Engineer: What is the target?

Analyst: A head-tail adaptor protein from Caulobacterales, possibly just one domain of it. The binder sits against a long loop and its neighbouring strands, near the target's N-terminus.

Engineer: The target sequence is: MAWKPPGRSELRERVRFEVRRKGERVGGVIKEEWVTFCPDRRVRLLPQRGGESVIADRAAGVSVWILDVPADSVVRQITAAMRVVDARDEARTWDIKSPPLDLAGDDRWRTLTLEMGGSDG

The starting design, a 67-residue minibinder, is: SKSAEITVIRDGDDVEILLEVREDGKQVAKPIVTIPLKRLPRVLRKIYREFRLEGVPVRIIFKEAPQ

Computed backbone of the complex, before any changes:
Amino acid sequence: MAWKPPGRSELRERVRFEVRRKGERVGGVIKEEWVTFCPDRRVRLLPQRGGESVIADRAAGVSVWILDVPADSVVRQITAAMRVVDARDEARTWDIKSPPLDLAGDDRWRTLTLEMGGSDG
Amino acid sequence: SKSAEITVIRDGDDVEILLEVREDGKQVAKPIVTIPLKRLPRVLRKIYREFRLEGVPVRIIFKEAPQ
Repeated sequence: MAWKPPGRSELRERVRFEVRRKGERVGGVIKEEWVTFCPDRRVRLLPQRGGESVIADRAAGVSVWILDVPADSVVRQITAAMRVVDARDEARTWDIKSPPLDLAGDDRWRTLTLEMGGSDG
Repeated sequence: SKSAEITVIRDGDDVEILLEVREDGKQVAKPIVTIPLKRLPRVLRKIYREFRLEGVPVRIIFKEAPQ
């Protein structure tokens, strides 16, 4: 599938980007928590297609997604150590699996490869 | 434990860039972008730089489209 910059109204999803921060010690246990790094942004967020095998992969609970977000000073600081959360359905979360990329080469976009599922961390 | 393979496929005045990202040997992403050939050096350098900044080893493969 050839990538093209999002156009018109393709930015149909709203997400936030979170980074892990060390939480308080409770009973000798340090609990990490997710905190907002980049508040709500409108993005293009689409699952990667794999034909008929995509249905079987969904049953296994892990899927790959591609996210495109307009670049701004905060977005340019996003790293693969962060995660993505759907602003309208906080149960939908993704791990970031590649460094954000400038696929058009004009510093107007960042493209992220995401993986849904996995641990709650 | 992440690695990246970038395949550049030239087709006349256009190129396709295939980005394959693996984690622990398992493929986690395979995005494709098509750009004009003249943009290739800038785009490829930026992609390579981002992977290097995150400590991800990168392998680049050049191919031509079927004639």

Analyst: All structures and binding effects here are computed rather than measured, and may be mistaken.

Engineer: The binder's helix residue Glu54 rests on the target's Ala80 and Pro99 and hydrogen-bonds to the Ala80 backbone. With serine in its place, does predicted binding go down?

Analyst: No, it stays about level, and the starting design is kept. Serine only grazes Pro99, so the glutamate's contacts seem to add little in this design.

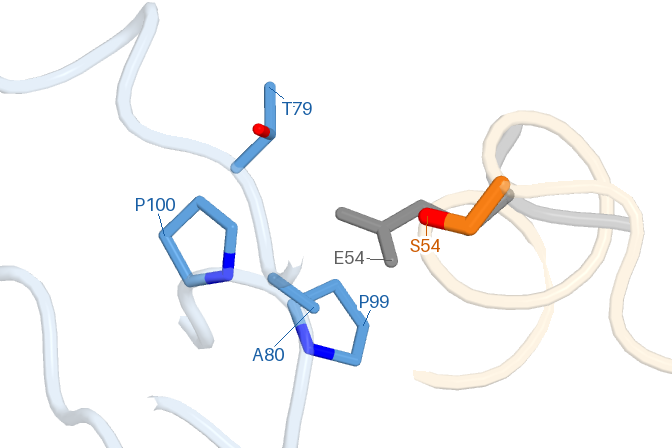
Serine in place of Glu54 near the target's Ala80 and Pro99, with the old side chain gray, the new one orange and target residues blue. In every panel, a dashed line is a polar contact in that particular model; only those that persist from model to model count as bonds in the text.

Engineer: Lys30, in a binder loop, just brushes the target's Gln48. Does leucine in its place make a stronger or weaker predicted binder?

Analyst: A far stronger one, now the best design so far. Leucine packs against the target's Ser98, Leu101 and Thr113, probably covering a patch that suits a hydrocarbon better than a charge. The binder's Pro31 also gains contact with the target's Ile66, and its Glu54 with Thr79.

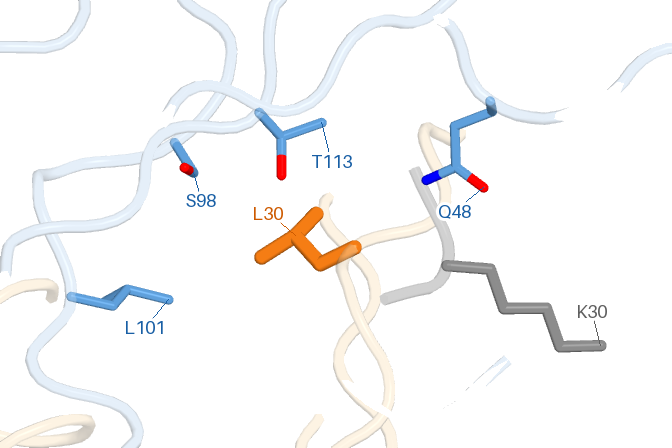
Leucine in place of Lys30, with the target's Gln48, Ser98, Leu101 and Thr113.

Engineer: Keeping Leu30, the binder's Glu54 lies against the target's Thr79 and Pro99 and bonds to the Ala80 backbone. Would histidine there hurt the modelled grip?

Analyst: Yes, it would weaken it. Histidine bonds to the target's Ile78 backbone instead and adds contact with Pro100. Other polar contacts appear, but Leu30 loses the target's Ser98, so the ring may disturb the wider fit.

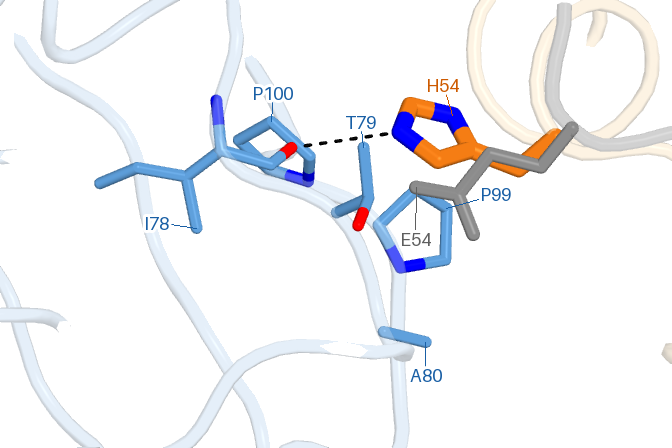
Histidine in place of Glu54, with the target's Ile78, Thr79, Ala80, Pro99 and Pro100.

Engineer: The binder's strand residue Val33 leans on the target's Leu103. Is alanine in its place predicted to be deleterious?

Analyst: Yes, deleterious. Alanine still touches Leu103, as the binder's Val43 now does, but Leu30 again loses Ser98. A lone methyl group probably fills this hydrophobic spot less well.

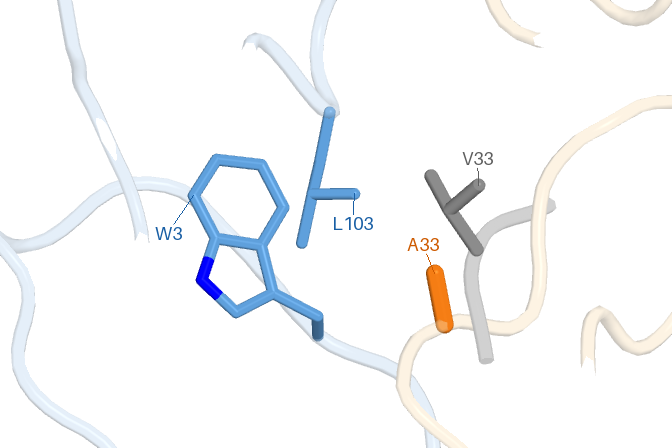
Alanine in place of Val33, with the target's Trp3 and Leu103.

Engineer: Lys46, on the binder's helix, packs and forms a salt bridge with the target's Asp102, and hydrogen-bonds to the Gly105 backbone. Does computed binding drop with methionine in its place?

Analyst: Yes, sharply, and no reliable binding arrangement emerges. Methionine has similar reach but lacks the charged amino group, which likely anchors the helix to this acidic loop.

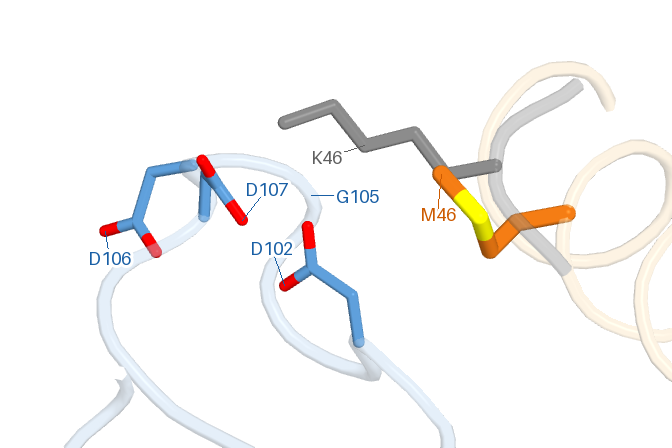
Methionine in place of Lys46, with the target's Asp102, Gly105, Asp106 and Asp107.

Engineer: The binder's Leu30 sits against the target's Ser98, Leu101 and Thr113. Is the variant with phenylalanine there a stronger or weaker predicted binder?

Analyst: A weaker one, although the ring keeps those partners and adds the target's Leu112. The contacts alone don't explain it; perhaps a broad, flat ring fits less comfortably.

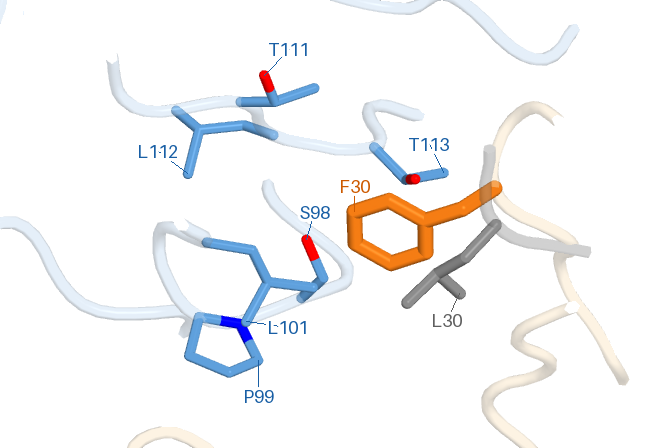
Phenylalanine in place of Leu30, with the target's Ser98, Leu101, Leu112 and Thr113.

Engineer: Would isoleucine in place of Leu30, facing that same patch, hurt the predicted grip?

Analyst: Yes, it would loosen it. Isoleucine only skims the target's Thr113. It is leucine's size but branches nearer the backbone, so shape appears to matter as well as hydrophobicity.

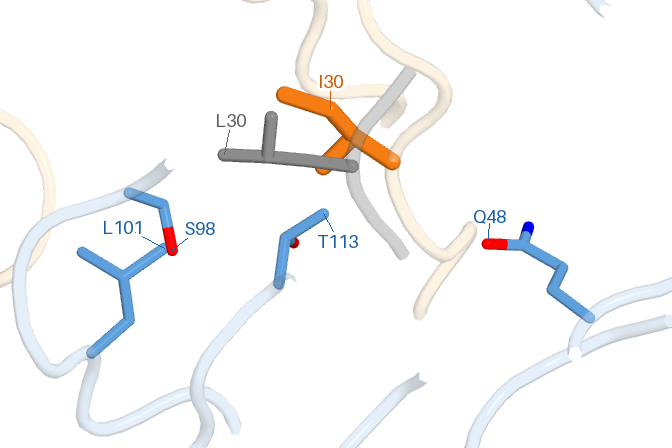
Isoleucine in place of Leu30, with the target's Ser98, Leu101 and Thr113.

Engineer: Val28, on a binder strand, contacts the target's Lys97 and Thr113. Is asparagine in its place deleterious to modelled binding?

Analyst: Yes. Asparagine keeps Thr113 but loses Lys97, and a new hydrogen bond from the binder's Arg42 to the target's Gly105 backbone doesn't compensate. Valine probably suits both the strand and the hydrocarbon stem of that lysine better.

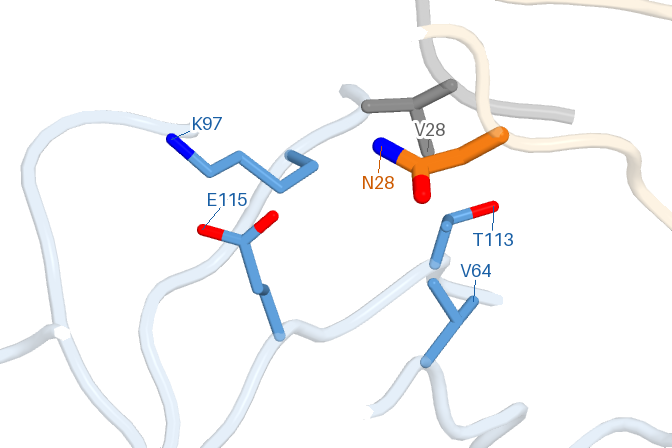
Asparagine in place of Val28, with the target's Val64, Lys97, Thr113 and Glu115.

Engineer: With arginine in place of the binder's Leu30, over the target's Ser98, Leu101 and Thr113, does predicted binding fall?

Analyst: Yes, a long way, and the binder cannot be placed with confidence. Taken with the original lysine, this suggests that long, positively charged side chains suit the patch poorly.

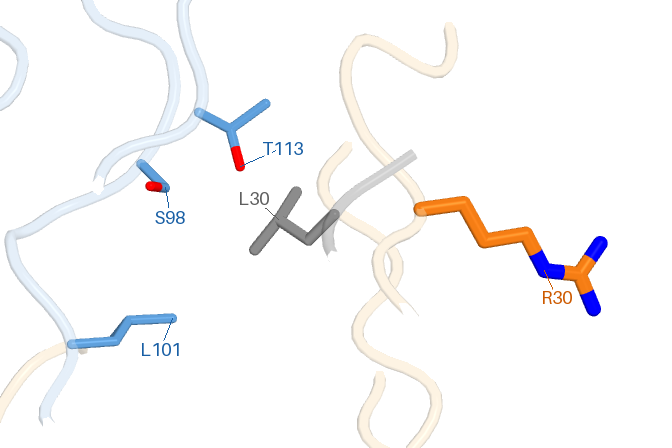
Arginine in place of Leu30, overlaid on the earlier design's pose, with the target's Ser98, Leu101 and Thr113.

Engineer: The binder's strand residue Leu19 only lightly touches the target's Leu101 and Leu103. Does glutamine in its place give a stronger or weaker predicted binder?

Analyst: A far weaker one, with no trustworthy pose. Such light contacts hardly account for that. A polar amide may be costly in these nonpolar surroundings, or may unsettle the binder's fold.

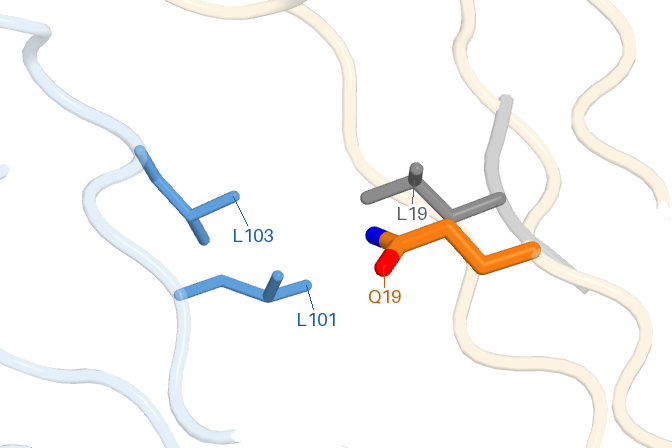
Glutamine in place of Leu19, with the target's Leu101 and Leu103.

Engineer: Would methionine in place of Leu30, again at the target's Ser98, Leu101 and Thr113, hurt the computed grip?

Analyst: Yes, severely. The binder shifts, leaving methionine grazing the target's Ser53 and Ile55. The binder's Pro31, Phe51 and Glu54 lose the target's Ile66, Leu101 and Thr79, respectively. A flexible, unbranched chain seems unable to seat the loop as leucine does.

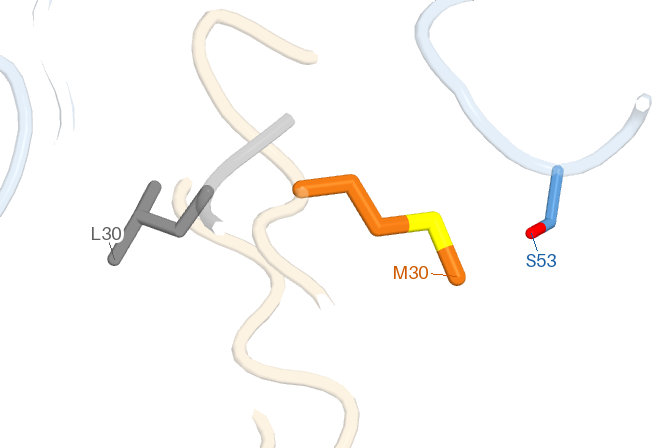
Methionine in place of Leu30, with the two binders overlaid and the target's Ser53 shown.

Engineer: Ile32, in the binder's loop, makes a backbone-to-backbone hydrogen bond with the target's Trp3. Is valine in its place predicted to be deleterious?

Analyst: Yes, deleterious. The hydrogen bond survives, so the contacts offer no explanation. Isoleucine's extra carbon might help support the loop.

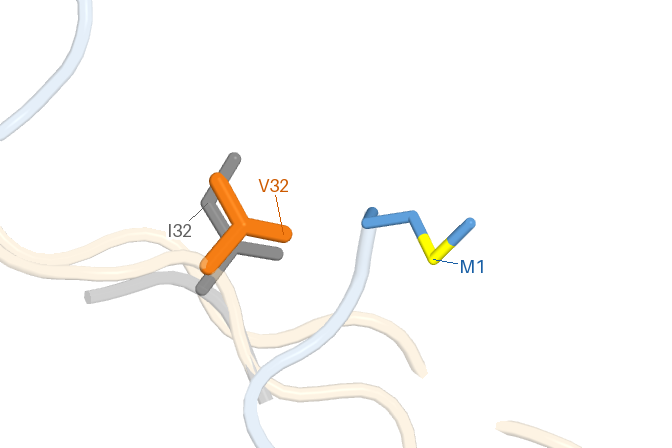
Valine in place of Ile32, with the target's Met1.

Engineer: The binder's helix residue Glu50 lies on the target's Pro99 and Leu101. Does predicted binding decline with arginine in its place?

Analyst: Yes, it declines. Arginine hydrogen-bonds to the backbone of the target's Arg76 and Ile78 and packs against Pro100 and Leu101. But it also comes close to the target's Arg110, and repulsion between those charges may outweigh the gains.

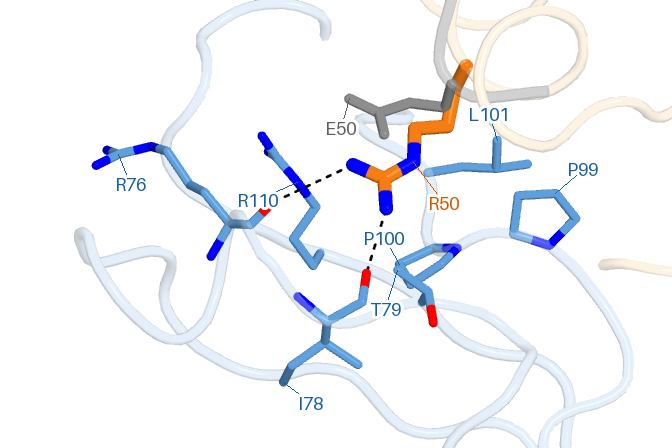
Arginine in place of Glu50, with the target's Arg76, Ile78, Pro100, Leu101 and Arg110.

Engineer: And serine in place of Glu50, over the same Pro99 and Leu101: a stronger or weaker predicted binder?

Analyst: A stronger one, and it becomes the best design so far. Serine keeps contact with the target's Pro99 and hydrogen-bonds to the Pro100 backbone. A small, neutral side chain probably fits against this loop more easily than a long, charged one.

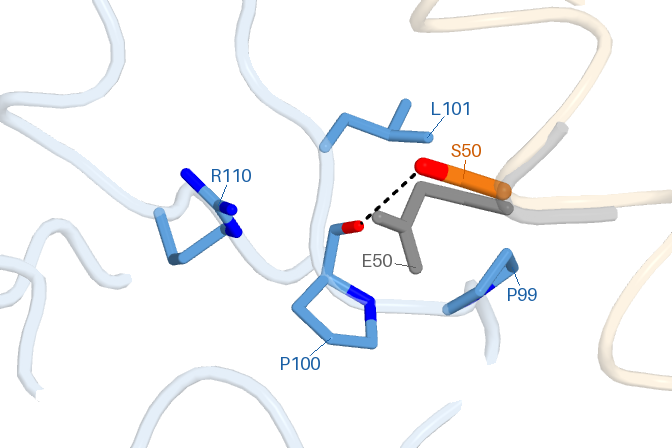
Serine in place of Glu50, with the target's Pro99, Pro100, Leu101 and Arg110.

Engineer: Leu30 and Ser50 carry forward. The binder's helix residue Arg39 hydrogen-bonds to the backbone of the target's Ala104. Would tryptophan in its place hurt the modelled grip?

Analyst: Yes, greatly. Tryptophan packs against the target's Trp3 and the binder shifts. Despite some new contacts, the binder's Glu23 loses its salt bridge to the target's Lys97, Leu30 loses Ser98, and Pro31 loses Trp3. The bulky ring apparently trades a useful hydrogen bond for a poorer position.

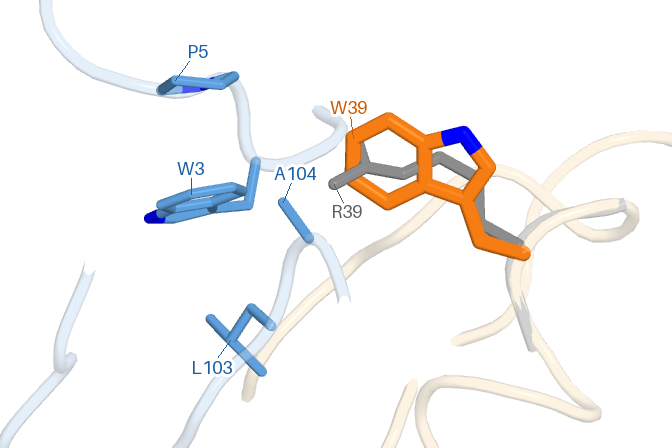
Tryptophan in place of Arg39, with the two binders overlaid and the target's Trp3, Leu103 and Ala104 shown.

Engineer: The binder's Leu19 still just skirts the target's Leu101 and Leu103. Is alanine in its place deleterious to predicted binding?

Analyst: No, it is advantageous, giving a new best design so far. Alanine makes no lasting target contact, but the binder's Ile47 now packs against the target's Leu101, while Ser50 loses its contacts with Pro99 and Pro100. Trimming the side chain may let the helix settle differently, without introducing glutamine's polarity.

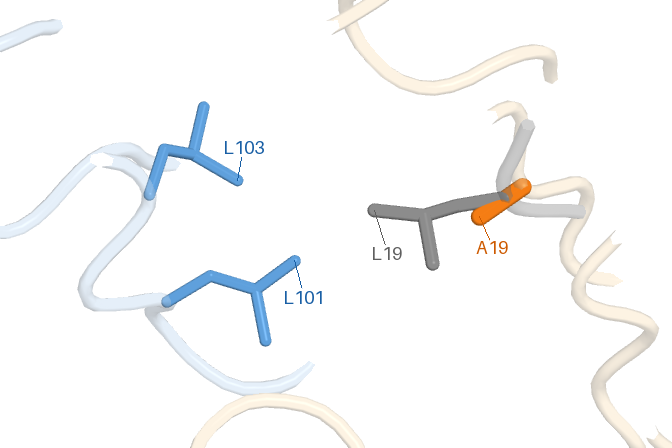
Alanine in place of Leu19, with the target's Leu101 and Leu103.

Engineer: Which design comes out best overall?

Analyst: The one with three mutations: leucine in place of Lys30, serine in place of Glu50 and alanine in place of Leu19. It is predicted to bind far better than the start, with a confidently modelled interface.

Its sequence is: SKSAEITVIRDGDDVEILAEVREDGKQVALPIVTIPLKRLPRVLRKIYRSFRLEGVPVRIIFKEAPQ

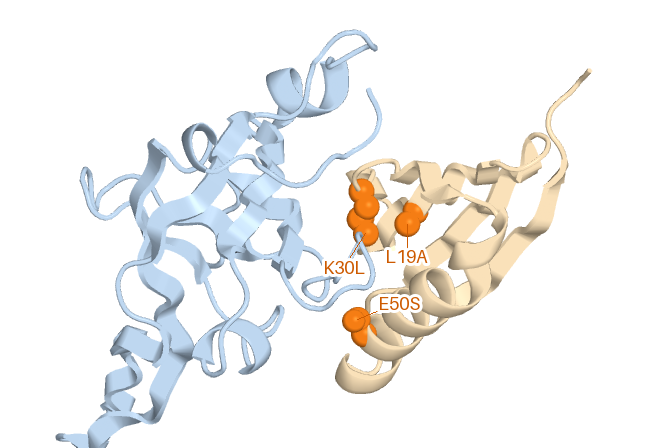
The whole final complex, with the target pale blue, the binder pale orange and side chains that differ from the start as orange spheres.

Engineer: What does this target want from a binder?

Analyst: The predictions favor nonpolar side chains of the right shape along the target's stretch from Ser98 to Leu103. Binder position 30 prefers leucine to every alternative tried, and ends up against Ser98. Val33 and Pro31 cover the target's Leu103, Ile47 covers Leu101, and Phe51 covers Pro99, though Pro31, Ile47 and Phe51 are never varied. Nearby, the binder's Val28 fares better than asparagine, and Ile32 better than valine.

Polar anchors complete the interface. The binder's Lys46 pairs with the target's Asp102 and Glu23 with Lys97, while Arg39, Arg42 and Glu54 hydrogen-bond to the target's backbone. Positions 19 and 50 do best small, with alanine and serine, even though neither keeps a steady target contact.

The predictions argue against removing the charge at binder position 46, or placing positive charge at 30 or 50, glutamine at 19, or the rings tried at 30, 39 and 54. Extra contacts alone do not make a better predicted binder.